# Nanobody substitutions against sensory rhodopsin transducer

The target is sensory rhodopsin transducer: MEAYGEKVWLIPDAYFPTYSSGRFPSHEAVCLLNTGERDANVELTLFFEEREPLTGFCVTCPAARTRHVRMDQLKSEEGHGIPAGVPYSILVQSDIPIVVQYSRMDTTQAEMALMTTMAYQGNGNGR

The starting nanobody, numbered sequentially rather than by an antibody scheme: DVQLVESGGGLVQPGGSLRLSCAASGFDADSSHLGWFRQAPGKEREFIGAIIWAIGTPFYAVSEWGRFTISRDNSKNTLYLQMNSLRPEDTAVYYCAAWLLFESFSRHDFKYWGQGTLVTVSS

Backbone model:
Amino acid sequence: MEAYGEKVWLIPDAYFPTYSSGRFPSHEAVCLLNTGERDANVELTLFFEEREPLTGFCVTCPAARTRHVRMDQLKSEEGHGIPAGVPYSILVQSDIPIVVQYSRMDTTQAEMALMTTMAYQGNGNGR
Amino acid sequence: DVQLVESGGGLVQPGGSLRLSCAASGFDADSSHLGWFRQAPGKEREFIGAIIWAIGTPFYAVSEWGRFTISRDNSKNTLYLQMNSLRPEDTAVYYCAAWLLFESFSRHDFKYWGQGTLVTVSS
């Protein structure tokens, strides 16, 4: 029995600031929901304006759970972090269907900015 | 169970073009990258580029690969490498490779390989 959601998701606008001020650190998260009966294995691929995509950012989301992936803490299997301070986009691929949301909090100044959106559902190659 | 079979190699004149094909099977279209490598005599194997199979988007190791284009035909499970303006230094064995994103908990990498097809660029 398949979980709800899709196996492919796209987030066109991502960015985390290089600084934080005050009590709330700047950060962004990719939020995963797994309604299924087994763990979801998830890989993120990052797209940039001026460089080739980066691959190999792996996470899991346990069965019947949520996972909030902090992008500022994420490392590829080769140990590369996500470049800070540059705009990028995220492709999310999962081995079972999941639901994906993106959030960003910018606290580089006292007037905090918060953004959240559902990821765009990909159709997969079988469409 | 992954099978990768390259074809289309051969002898070509400098400045010529060649299209390599890789017939692929046994991979999950939503969670695989398929790509091209080459190995010239006496040199290490070199990554050319790959395609994110789920969405058909290629990515390349270096920007100077503007002479080479990677594409796929999803209905035929076939990966292509179009090579234009070929030079003698492009002489190499060209390999198709597959990276199945969720197969292993170790460092993920291209783990499945074809046997290669020889491209010789010579006058």

All structures and binding effects here are computed, not measured, and may be mistaken.

## The CDR2 loop

The first mutant combines I52L in CDR2 with W99Y in CDR3, and its predicted binding strength drops sharply. In the starting nanobody, I52 rests against target F47 and L91, while W99 only grazes target E43 and T55. The mutant has no reliable bound structure, and the loss cannot be assigned to either substitution alone. The starting sequence remains the working design.

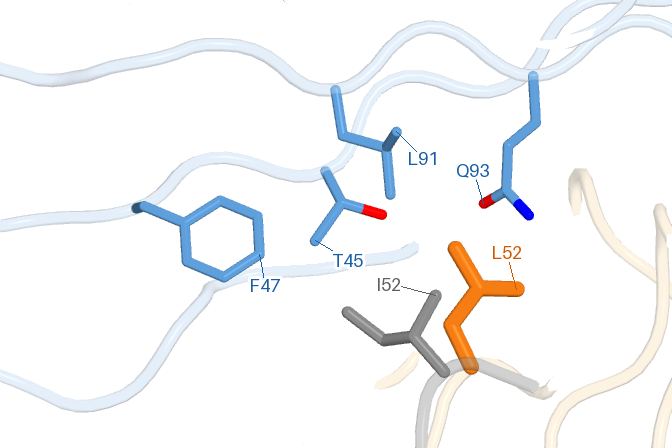
I52L overlaid on the earlier pose, with the old side chain gray, the new one orange, and target T45, F47, L91 and Q93 blue. The close-ups each come from a single predicted structure, whose polar contacts are dashed; the description keeps to bonds found in a majority of the models.

The I52M mutant, modelled with the target, appears to be a far weaker binder. It too cannot be placed with confidence. Methionine is hydrophobic but longer and more flexible than isoleucine, so the surface at target F47 and L91 may need a compact, branched shape.

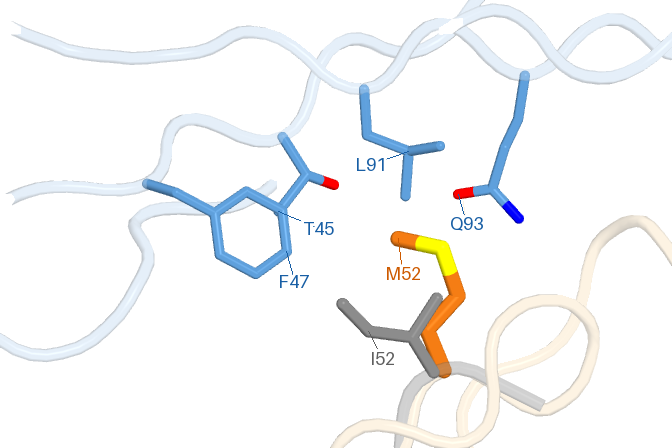
I52M overlaid on the earlier pose, near target T45, F47, L91 and Q93.

Our calculations indicate that A54V favors complex formation. Alanine only brushes target V8 and Q93, whereas valine packs against target G124. Binder D30 also reaches G124 and binder H33 gains a hydrogen bond to target T55, although binder I52 loses its contact with target L91. The extra methyl groups probably fill spare room. A54V enters the working design.

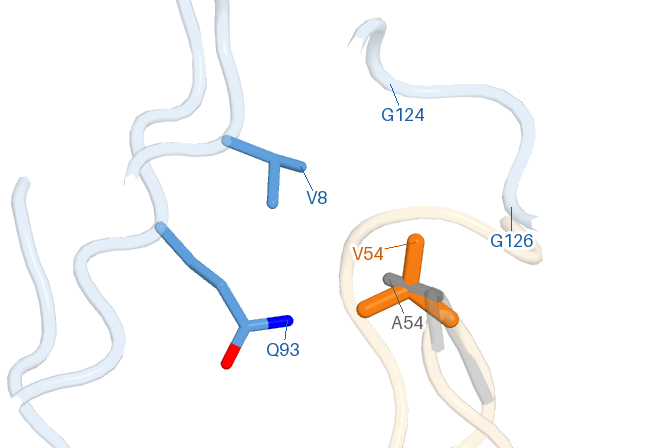
A54V with target V8, Q93, G124 and G126.

## CDR3 opposite target E43

For the L101Y mutant, predicted binding strength falls steeply. Binder L101 sits against target E43 in the working design, and with tyrosine no convincing complex emerges. The larger, rigid ring may not fit where leucine does.

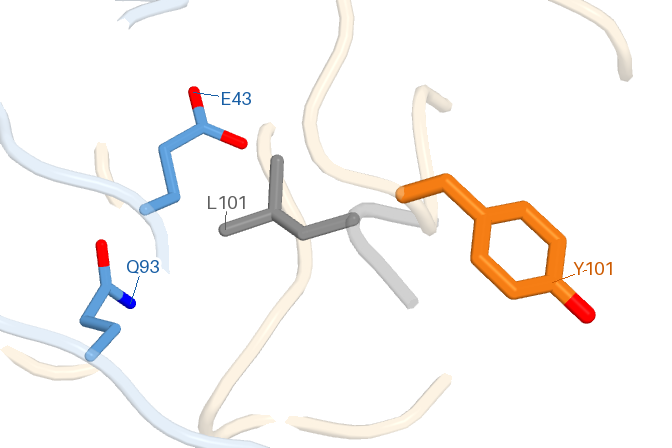
L101Y overlaid on the earlier pose, beside target E43 and Q93.

The W99R mutant, modelled in the complex, looks like a stronger binder. Tryptophan leans on target T55 in the working design, while arginine forms a salt bridge with target E43. Pairing that acid with a long, positively charged side chain plausibly explains the gain.

Nearby, binder H33 trades its hydrogen bond to target T55 for packing, and binder L101 picks up target Q93. Binder F102 and H108 stop packing against target E43 and E77, respectively. The working design now carries A54V and W99R.

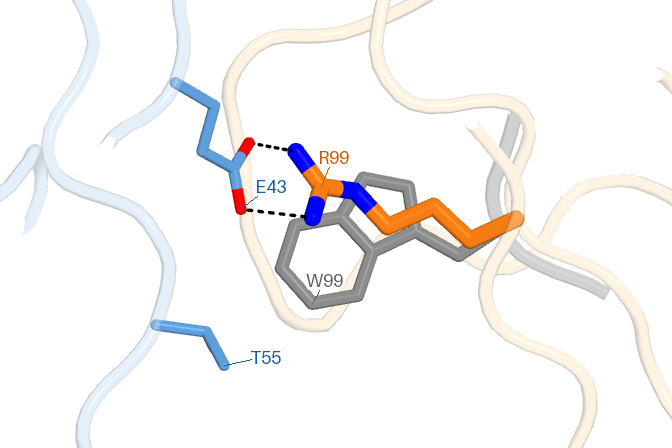
W99R with target E43 and T55.

## The target's strands and the loop around P53

The calculations indicate that D28T with I55G strongly disfavors complex formation. Binder D28 has no lasting target contact, but binder I55 covers target F47 and L91. The mutant yields no dependable pose. Stripping a side chain from that hydrophobic patch is the likelier cause, though neither substitution is tested alone.

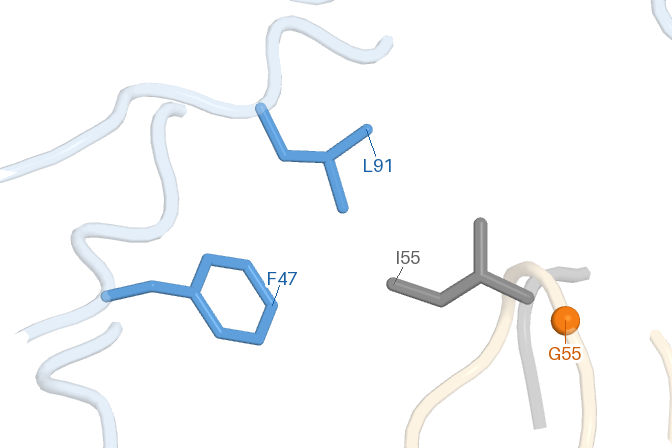
I55G with target F47 and L91.

For F102L, the expected strength of binding shrinks greatly. The phenylalanine in CDR3 spans target N41, V42, Q93, S94 and D95, and leucine keeps only D95. Contacts shift elsewhere too: binder D28 gains a salt bridge to target K7, and binder D30 meets target K7 and V8, while binder F59 leaves target P53 and binder Y60 loses its backbone hydrogen bond to target E52. The broad ring seems to anchor the nanobody in a way leucine cannot.

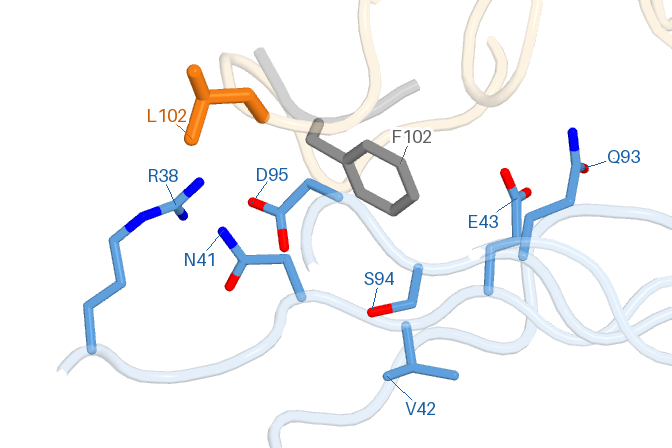
F102L with target N41, V42, E43, Q93, S94 and D95.

Modelled against the target, the F59Y mutant appears to bind more weakly. Either ring in this CDR2 position lies against target P53 and T55, and binder I52 even regains target L91. The contacts do not explain the loss.

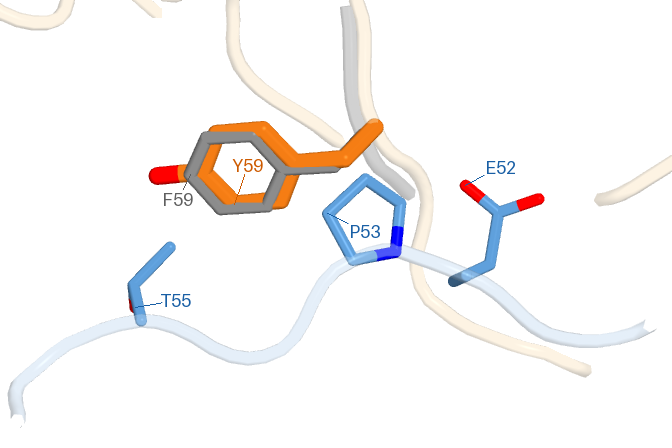
F59Y with target E52, P53 and T55.

Our calculations suggest that H33R heavily disfavors binding. The CDR1 histidine packs against target T55, and the arginine mutant has no trustworthy bound arrangement. Arginine may simply be too long here, so its predicted benefit at binder position 99 is no argument for positive charge in general.

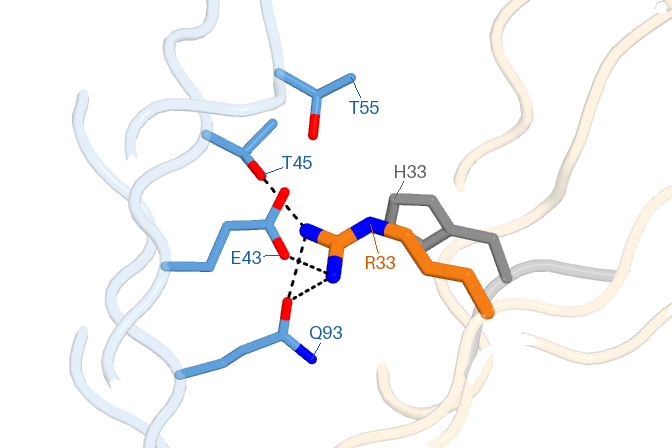
H33R with target E43, T45, T55 and Q93.

For the T57I mutant, predicted binding strength holds about level. Threonine and isoleucine both contact target F47 from CDR2. Both branch at the beta carbon, and the threonine hydroxyl seems dispensable. With no clear gain, the working design keeps T57.

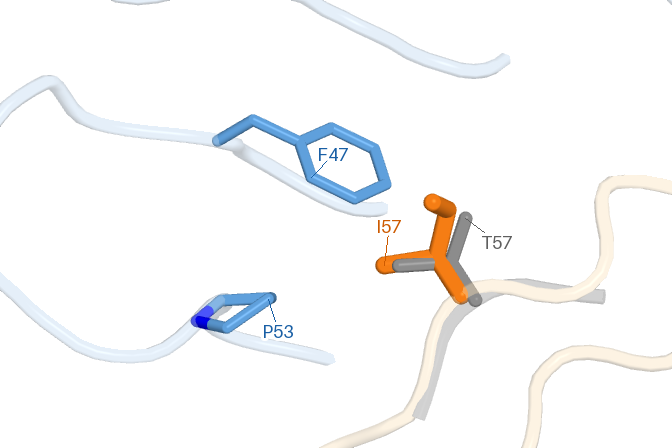
T57I with target F47 and P53.

The T57N mutant comes out as a weaker binder in the model. Asparagine still touches target F47, so the difference may lie in the quality of that contact. Its polar amide is probably a poorer partner for the ring than the methyl-bearing branches of threonine or isoleucine.

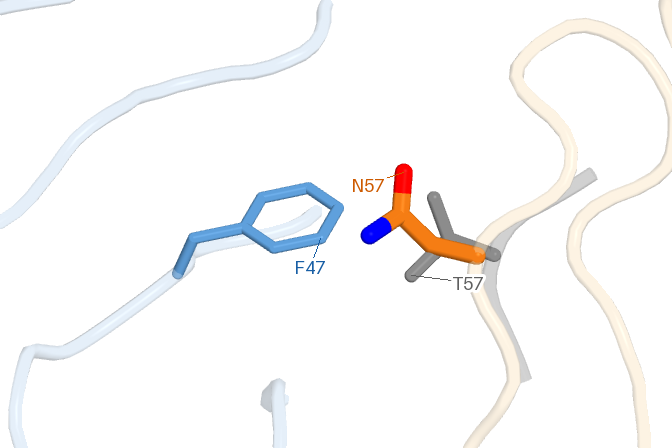
T57N beside target F47.

## The edge at target E77 and the strand contacts

The calculations indicate that S106T with H108E is roughly neutral toward complex formation. Binder S106 makes a backbone hydrogen bond to target E77, while threonine has no steady contact. Binder H108 only skims target E78, and glutamate puts a like charge near it. Both changes look unfavorable on paper, which suggests that this part of CDR3 is forgiving. The working design stays as it is.

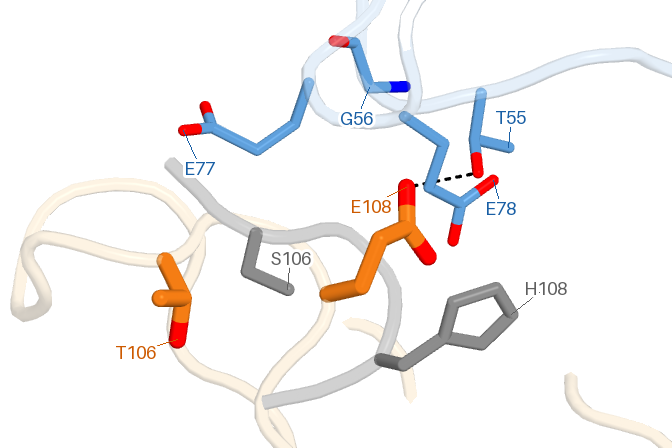
S106T and H108E with target T55, G56, E77 and E78.

For the mutant pairing R99N with F102M, computed binding strength drops a long way. No reliable complex is predicted. Asparagine cannot replace the salt bridge to target E43, and methionine lacks the flat ring that covers the surface around target N41 and Q93. Either loss, or both, could be responsible.

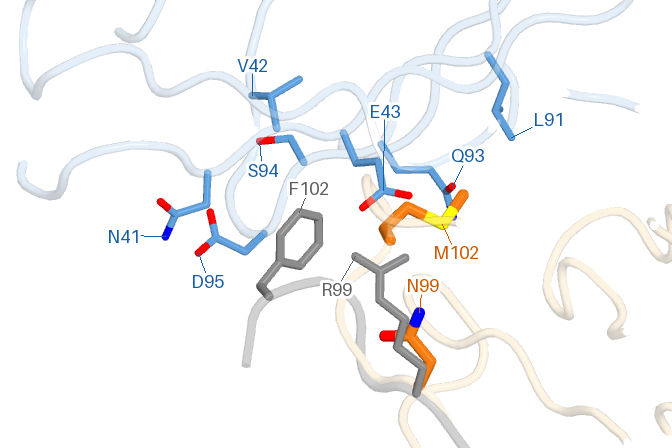
R99N and F102M overlaid on the earlier pose, near target N41, V42, E43, Q93 and D95.

With R99Y and S106R together, the modelled nanobody seems a weaker binder. At position 99, the salt bridge to target E43 becomes a hydrogen bond. Position 106 gives up its backbone hydrogen bond to target E77 for a glancing touch, and binder H33 comes off target T55. Losing the charge pair is a reasonable explanation, but S106R may contribute.

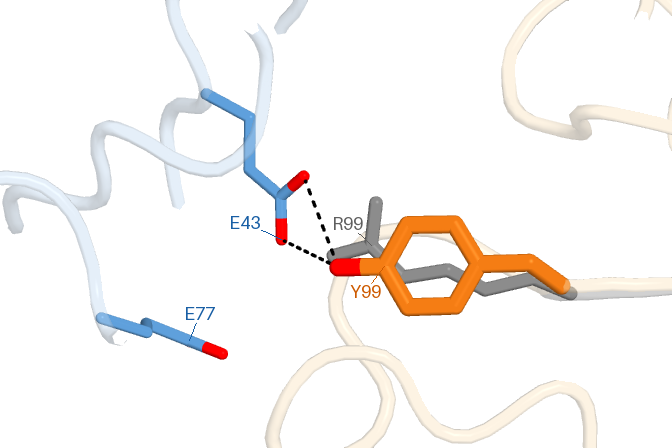
R99Y with target E43 and E77.

Our calculations indicate that F105Y makes little difference to binding. Phenylalanine lies against target C58 and E77, whereas tyrosine hardly reaches E77. That packing apparently adds little, and the substitution is not carried forward.

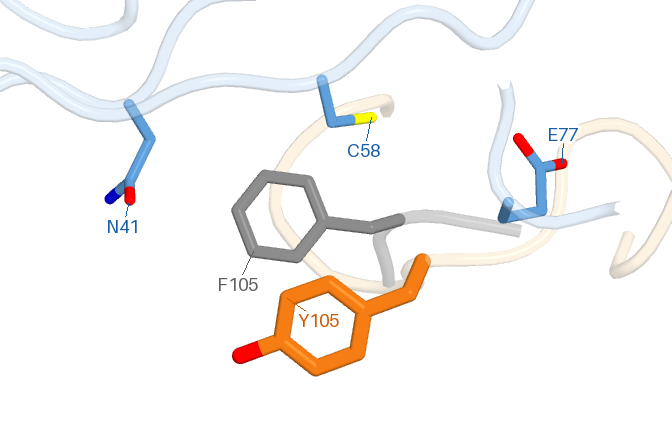
F105Y with target N41, C58 and E77.

For I55F, predicted binding strength is greatly reduced. Binder I55 fits against target F47 and L91, and the phenylalanine mutant cannot be positioned reliably. Together with the earlier mutant containing I55G, this suggests that the patch suits a medium-sized aliphatic side chain.

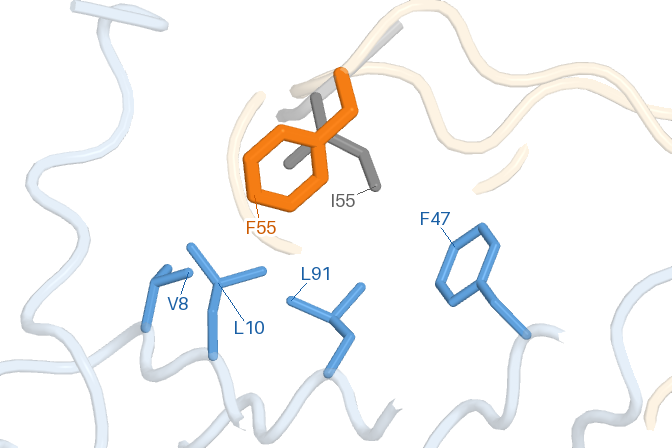
I55F with target V8, L10, F47 and L91.

The mutant combining F105G and S106T, modelled with the target, appears to be a stronger binder. Binder F105 had packed against target C58 and E77, and S106 had a backbone hydrogen bond to E77, yet neither new residue keeps a steady contact. These losses do not account for the gain. Glycine might let CDR3 settle more comfortably, but neither substitution is tested alone. Both join the working design.

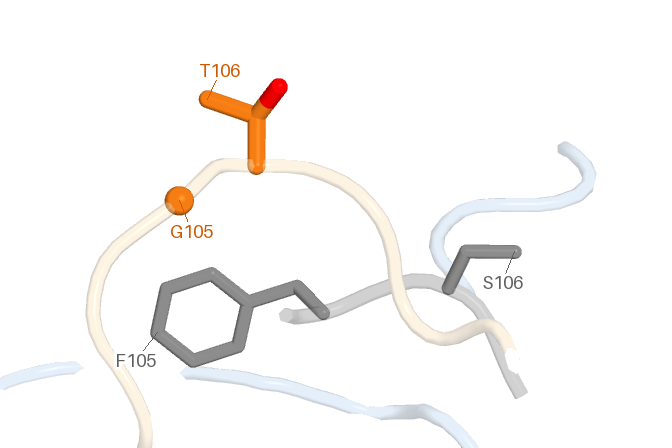
F105G and S106T, with the previous binder overlaid on the new pose and no target residue close enough to draw.

## The interface as a whole

The best design carries A54V, W99R, F105G and S106T. It is predicted to bind far better than the start, with moderate confidence in the modelled interface.

Its sequence is: DVQLVESGGGLVQPGGSLRLSCAASGFDADSSHLGWFRQAPGKEREFIGAIIWVIGTPFYAVSEWGRFTISRDNSKNTLYLQMNSLRPEDTAVYYCAARLLFESGTRHDFKYWGQGTLVTVSS

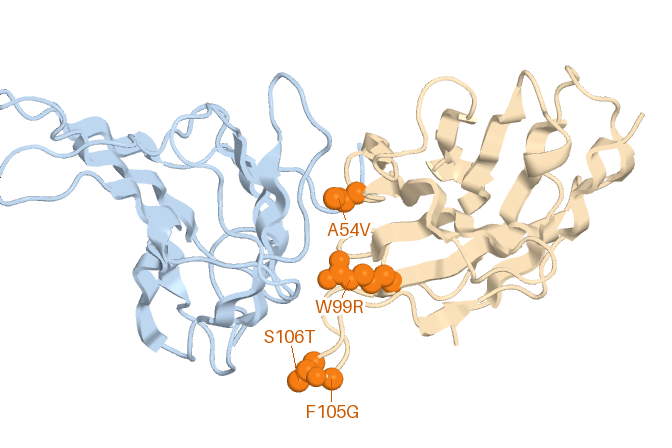
The final complex, with the target pale blue, the binder pale orange and the substituted positions A54V, W99R, F105G and S106T as orange spheres.

The predictions favor closely fitted hydrophobic side chains in CDR2. That means isoleucines at binder positions 52 and 55 over the target's F47 and L91 patch, valine at 54 against target V8 and G124, threonine or isoleucine at 57, and phenylalanine at 59 on target P53 and T55.

In CDR3, they favor arginine at 99 to pair with target E43, leucine at 101, and phenylalanine at 102 across target N41 to E43 and Q93 to D95. Binder H33 adds packing on target T55, and binder D30, Y60, R72 and H108 supply hydrogen bonds. Binder positions 105, 106 and 108 look more tolerant, with glycine and threonine at 105 and 106 the best pairing tried.

The predictions argue against longer or bulkier side chains at binder positions 33, 52, 55 and 101, against asparagine at 57 or tyrosine at 59, and against giving up the charge at 99 or the ring at 102.